Mutating a helical minibinder against a 4,5-dioxygenase

The site on this alphaproteobacterial 4,5-dioxygenase posed a problem of mixed chemistry. Built largely from loops, it placed histidines and charges of both signs beside small nonpolar patches, so a binder had to cover those patches while repaying polar groups for the water they lost. All structures and mutation effects here were computed, not measured.

Target sequence: MTTITGYHAHVYYDPAQKADAQRLCETLRDHFGIPMGRMHDAAVGPHPRGSCQLTVTPEKFSDVMQWLVVNRNGFTIFAHALSGDEIKDHTDHVIWLGPSEPLDLSKLR

Starting binder, 65 residues: MSFEEIKKIFLNAMKEAIKNGKSFYAVYELLDEFSAMLNEEETDELVKMMLKFIKEAEREEKAKQ

Folding the sequences together gives this model.
């Protein structure tokens, strides 16, 4: 049985949108009390462009995702489970809000 | 929780991630998660810890080949 211990939600943005994306991430952080990572300016790991990571507990996941459905303001959100299987977490255990984008899975070994 | 305790937990989390077969990207994700609780100076220290960890882990992986 696969157990989900948490989720990551990655907010994707181009350089011109970074300030607006930061405001979205900070709103998520402050409204839900969830950790917000650094605002990356370029692709890191499997992600195809700049991104910021939010960490979401299972207990908060429903509320966070519902809020994002309505309030993401057009930003693409790549959400995925934390199950212990890094590849499946980025391929099978995923939720995209907005158009999905190709990930560089070679960065996940 | 003190910064020294956070550092110990972060180091152990990185070790466990690699032990369990996770990529070095997983270590970057851990940095982002832990740094959310920290100021700039504390974050810079964790960055240094992470880079040293990755470098040592890469050396060990190369030695096995």
């Amino acid at each position: 049985m696969t157990t989900i211990t948490g989720y990551h939600a990655h907010v994707y943005y181009d350089p011109a949108q970074k300030a607006d994306a930061q405001r979205l991430c900070e709103t998520l952080r402050d409204h839900f009390g969830i950790p917000m990572g650094r605002m990356h300016d370029a692709a890191v790991g499997p992600h195809p462009r700049g991104s910021c990571q939010l960490t979401v507990t299972p207990e908060k996941f429903s509320d966070v995702m519902q809020w994002l459905v309505v309030n993401r303001n057009g930003f693409t959100i790549f959400a995925h489970a934390l199950s212990g299987d890094e590849i499946k977490d980025h391929t099978d255990h995923v939720i995209w809000l907005g158009p999905s984008e190709p990930l560089d899975l070679s960065k996940l070994r | 929780m003190s910064f020294e305790e956070i550092k110990k937990i972060f180091l152990n989390a990185m070790k466990e991630a690699i032990k369990n077969g996770k990529s070095f990207y997983a270590v970057y994700e851990l940095l982002d998660e832990f740094s959310a609780m920290l100021n700039e100076e504390e974050t810079d220290e964790l960055v240094k810890m992470m880079l040293k960890f990755i470098k040592e882990a890469e050396r060990e992986e190369k030695a096995k080949q």

Each mutant was made from the best design so far, the incumbent, and compared with it. Residues belong to the binder unless marked as the target's.

1. Y to F at position 25 altered a helix 2 residue that lay against target G45, P46, H47 and L108 and hydrogen-bonded to that histidine. The mutation appeared detrimental to predicted binding. No reliable pose emerged, but since only the hydroxyl was removed, its hydrogen bond probably mattered.

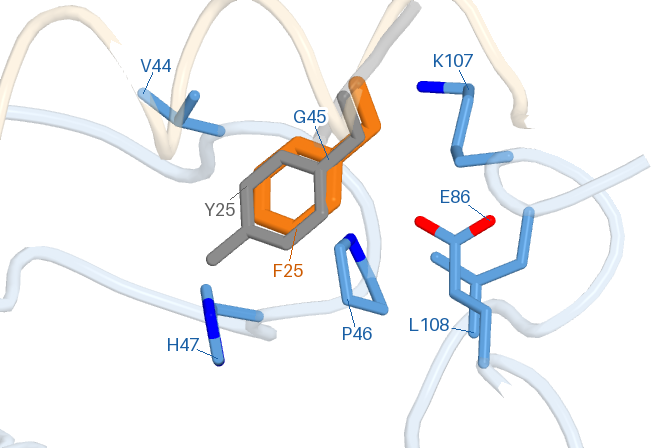
Y to F at position 25 near target G45, P46, H47 and L108, with the old side chain gray, the new one orange and target residues blue. Dashes in these pictures mark polar contacts in a single prediction; the text follows the consensus of the predictions, so the two can differ.

2. S to T at position 23 came with Y to Q at position 25. The loop serine had hydrogen-bonded to target E86 and touched target L108, part of the tyrosine's patch. Predicted binding was worse than the incumbent's. The placement was uncertain; losing the ring was a plausible cause, though neither mutation was isolated.

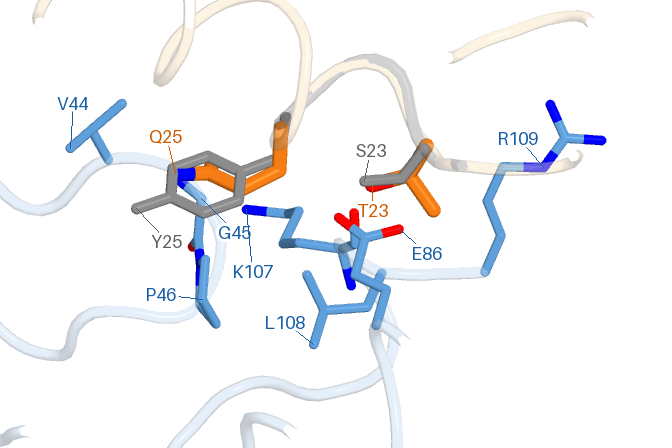
S to T at position 23 and Y to Q at position 25, overlaid on the earlier pose near target P46, E86 and L108.

3. E to T at position 29 replaced a helix 2 glutamate that hydrogen-bonded to target H8 and Q53 but sat near the like charge of target E86. I read the prediction as a loss for binding. The binder found no definite position, perhaps because threonine was too short to reach polar partners.

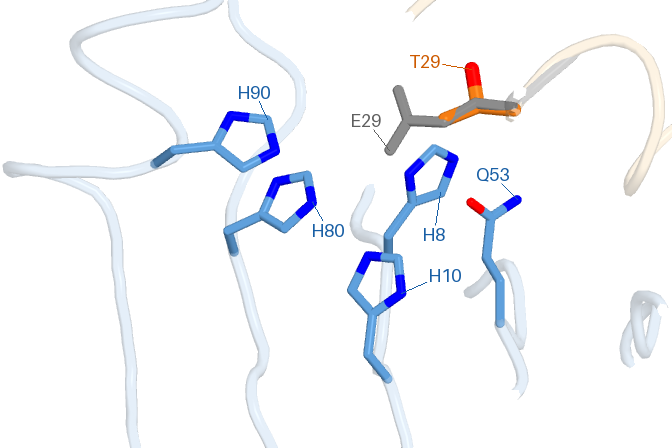
E to T at position 29, with target H8, H10 and Q53.

4. F to Q at position 24, in helix 2, accompanied E to L at position 61, in helix 3. Neither original residue touched the target consistently. This mutant was predicted to bind about as tightly as the incumbent and was not kept. The new side chains also lacked steady contacts, which likely explained the indifference.

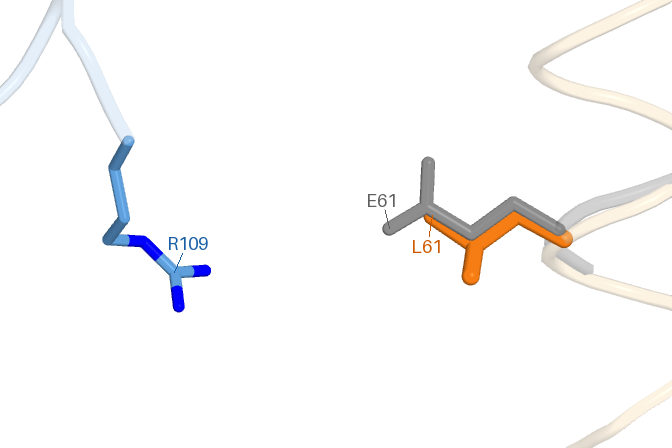
E to L at position 61, with target R109.

5. Y to F at position 25 removed the hydroxyl near target H47, while E to Q at position 61 changed a residue without a steady partner. All told, the mutant was predicted to bind more weakly. Its pose was unresolved, and mutant 1 suggested that the missing hydroxyl was explanation enough.

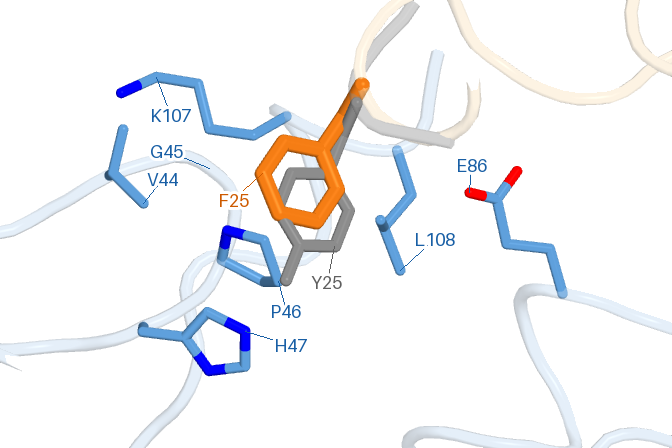
Y to F at position 25, with target P46, H47 and L108.

6. D to E at position 32 was paired with E to M at position 33, both in helix 2. D32 had touched target G37, formed a salt bridge with target R38 and hydrogen-bonded to target H40; E33 had rested on target T55. The pair appeared detrimental to computed binding. With no trustworthy contacts to inspect, I could not divide the blame.

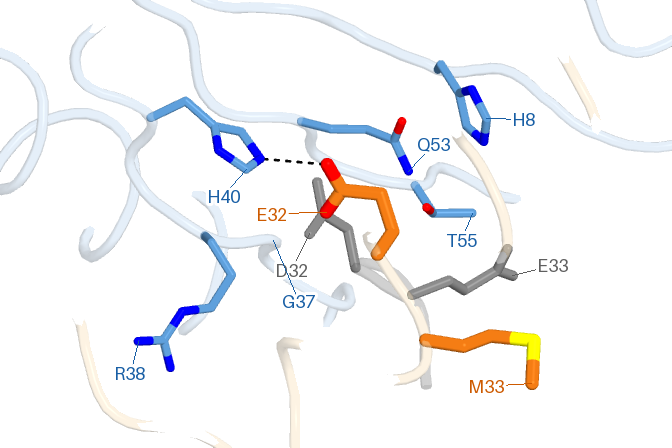
D to E at position 32 and E to M at position 33, with target G37, R38, H40 and T55.

7. E to M at position 33 alone replaced the side chain against target T55. Modelled binding fell below the incumbent's. No clear pose resulted, but this spot seemed to prefer a carboxylate to a nonpolar chain. Methionine could therefore have accounted for mutant 6 as well.

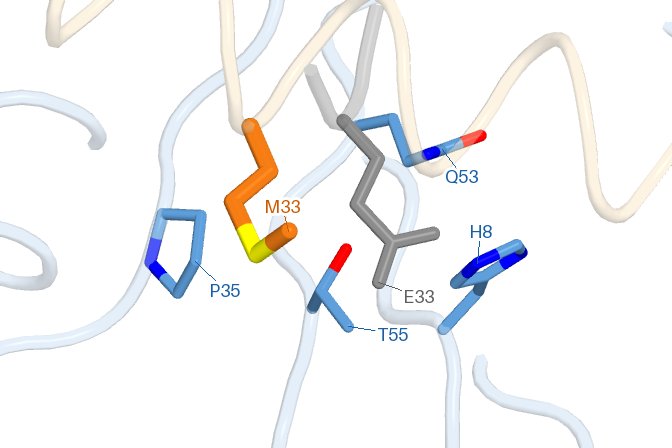
E to M at position 33, overlaid on the earlier pose near target P35, Q53 and T55.

8. A to L at position 26 enlarged a helix 2 residue that grazed target E86. As I saw it, this was a predicted loss for binding. The complex was poorly defined; leucine may have crowded the target's carboxylate or screened it from water.

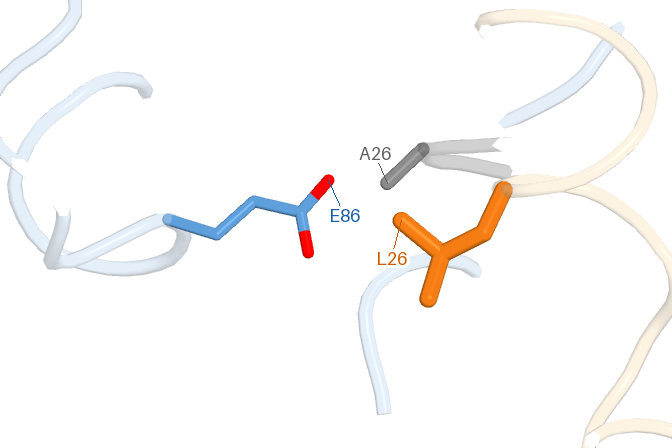
A to L at position 26, with target E86.

9. S to G at position 35 removed a helix 2 side chain in faint contact with target R38. Taken alone, the mutation was expected to loosen binding. No dependable pose remained. Glycine's flexibility may have weakened the middle of the contacting helix.

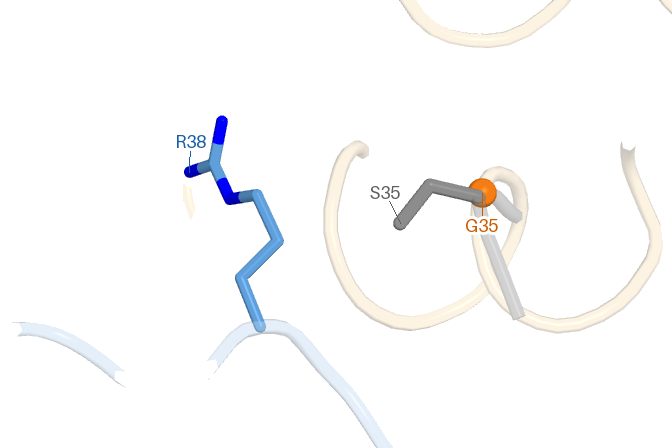
S to G at position 35, with target R38.

10. E to D at position 29 shortened the side chain lying against target H8 and Q53. Overall, computed binding was weaker. The contacts could not be assigned, but aspartate, like threonine, plausibly lacked reach, and it kept the negative charge too.

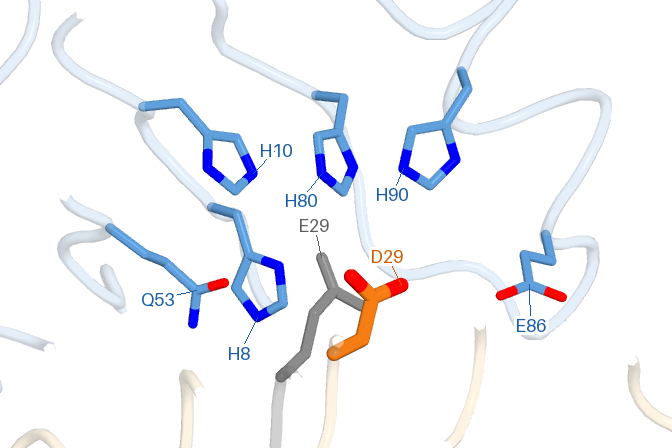
E to D at position 29, with target H8, Q53 and E86.

11. T to G at position 43 changed a helix 3 residue with no lasting target contact. The mutation appeared greatly beneficial to predicted binding, and this mutant became the incumbent. G43 only brushed target R38, but D44 gained a salt bridge to that arginine, while D32 traded its own salt bridge for a hydrogen bond to the arginine's backbone. Removing the branched side chain probably made room for this arrangement.

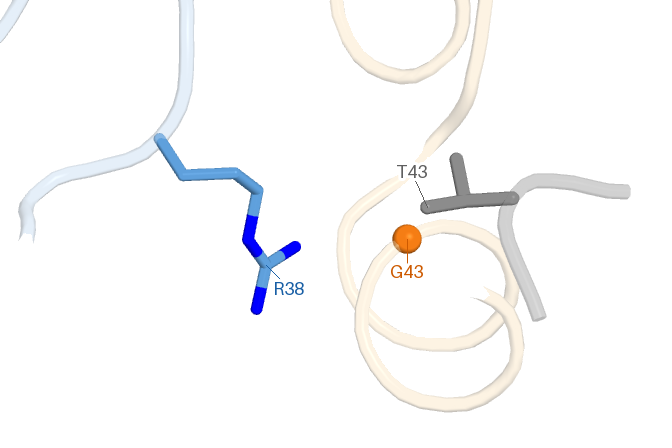
T to G at position 43, with target R38.

12. D to F at position 32 replaced the aspartate that touched target G37 and hydrogen-bonded to target H40 and the backbone of target R38. Predicted binding was far worse than the incumbent's. No credible pose survived, presumably because a bulky ring could supply neither hydrogen bond.

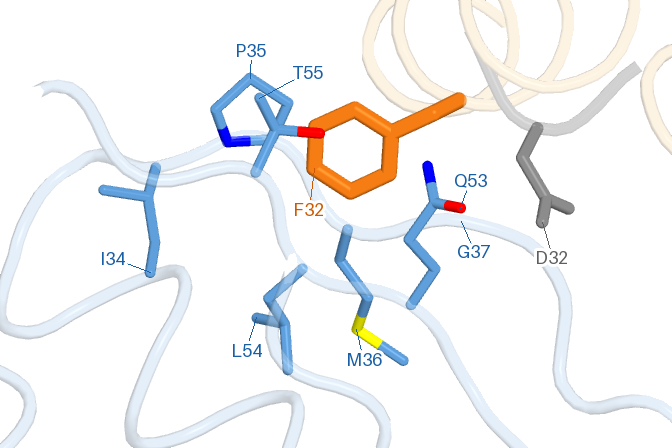
D to F at position 32, overlaid on the earlier pose near target P35, M36 and G37.

13. S to E at position 35 changed a serine that now sat against target R38. To my eye, the prediction was a large loss for binding, despite the complementary charge. The pose was indeterminate; glutamate may have crowded the arginine or drawn it away from D44.

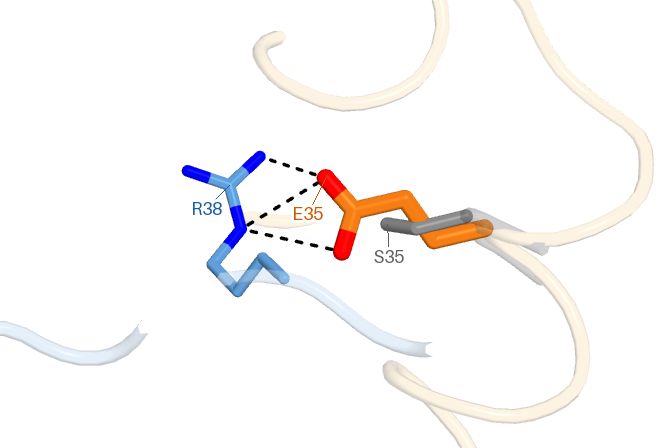
S to E at position 35, with target R38.

14. L to Y at position 31, in helix 2, came with G to N at position 43. The leucine had leaned on target R38, which the glycine skimmed. Taken together, the mutations were expected to make binding much less tight. The binder could not be placed reliably. Both added bulk around the arginine, and either could have been responsible.

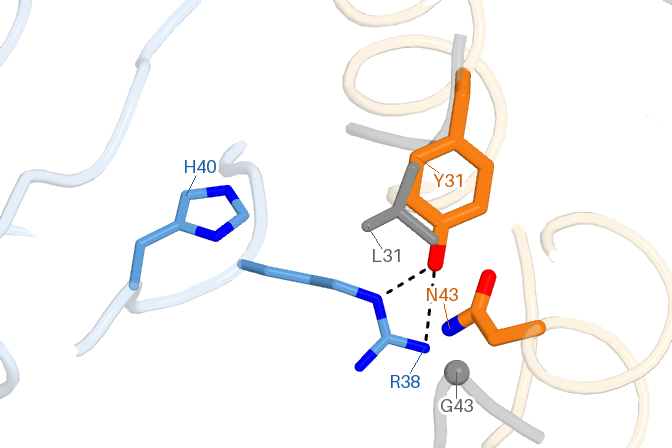
L to Y at position 31 and G to N at position 43, with target R38 and H40.

15. S to G at position 23 removed a loop side chain that now hydrogen-bonded to the backbone of target K107 and touched target L108 and R109. All told, modelled binding was weaker. Glycine kept only a glancing contact with target R109, suggesting that serine had anchored this edge.

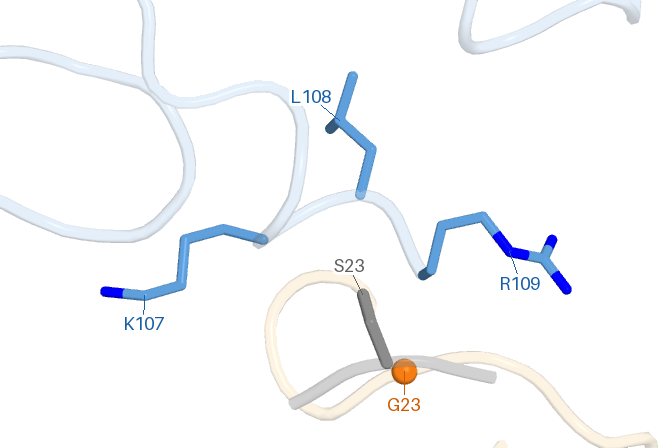
S to G at position 23, with target K107, L108 and R109.

16. F to D at position 24 accompanied E to Q at position 29. F24 had no steady partner, and E29, without its starting contacts in this incumbent, still lay near target E86. The pair appeared beneficial to predicted binding, and both were carried forward. D24 made no regular contact, Q29 lightly touched target H8 and E86, and Y28 gained packing against target H40. Glutamine plausibly relieved repulsion while keeping the length that threonine and aspartate had lacked in the starting design, although D24 could have contributed.

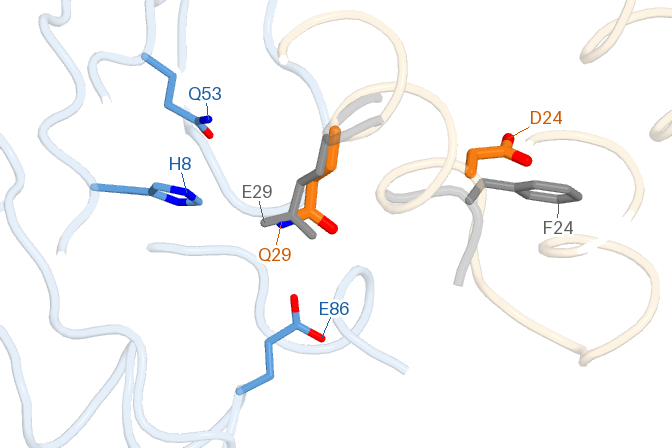
F to D at position 24 and E to Q at position 29, with target H8, Q53 and E86.

17. V to F at position 47 enlarged a helix 3 residue in contact with target R38. Predicted binding was better than the incumbent's, and the mutation was kept. F47 also lay against the arginine, while S35 lost its packing there. An aromatic face probably offered the flat, charged group a broader support.

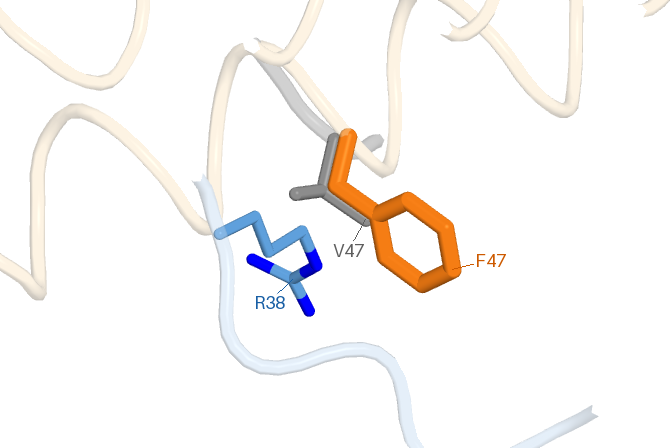
V to F at position 47, with target R38.

Mutant 17 was the best design, carrying D24, Q29, G43 and F47. Its interface was modelled with confidence, and its predicted binding was far better than at the start.

Final sequence: MSFEEIKKIFLNAMKEAIKNGKSDYAVYQLLDEFSAMLNEEEGDELFKMMLKFIKEAEREEKAKQ

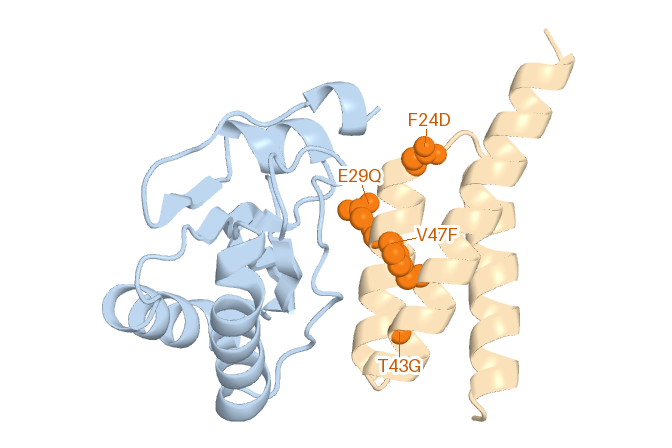
The final complex, with the target pale blue, the binder pale orange and side chains differing from the start as orange spheres.

Along helix 2 and the loop before it, the predictions favored side chains that paired close fit with hydrogen bonding. S23 bonded to the backbone of target K107. Y25 covered target G45, P46 and L108 while bonding to target H47, and D32 engaged target H40 and the backbone of target R38. Position 29 seemed best served by a long, neutral, polar side chain, and Q29 ultimately hydrogen-bonded to target E86. Y28 on target H40 and V44, and A36 on target P35, added packing but were never varied.

On helix 3, the predictions favored accommodating target R38 with glycine at position 43, an acidic partner at 44 and an aromatic ring at 47. They disfavored losing the hydroxyl at 23 or 25, shortening residue 29, placing large nonpolar groups at 26, 32 or 33, putting glycine or glutamate at 35, and enlarging 31 and 43 together.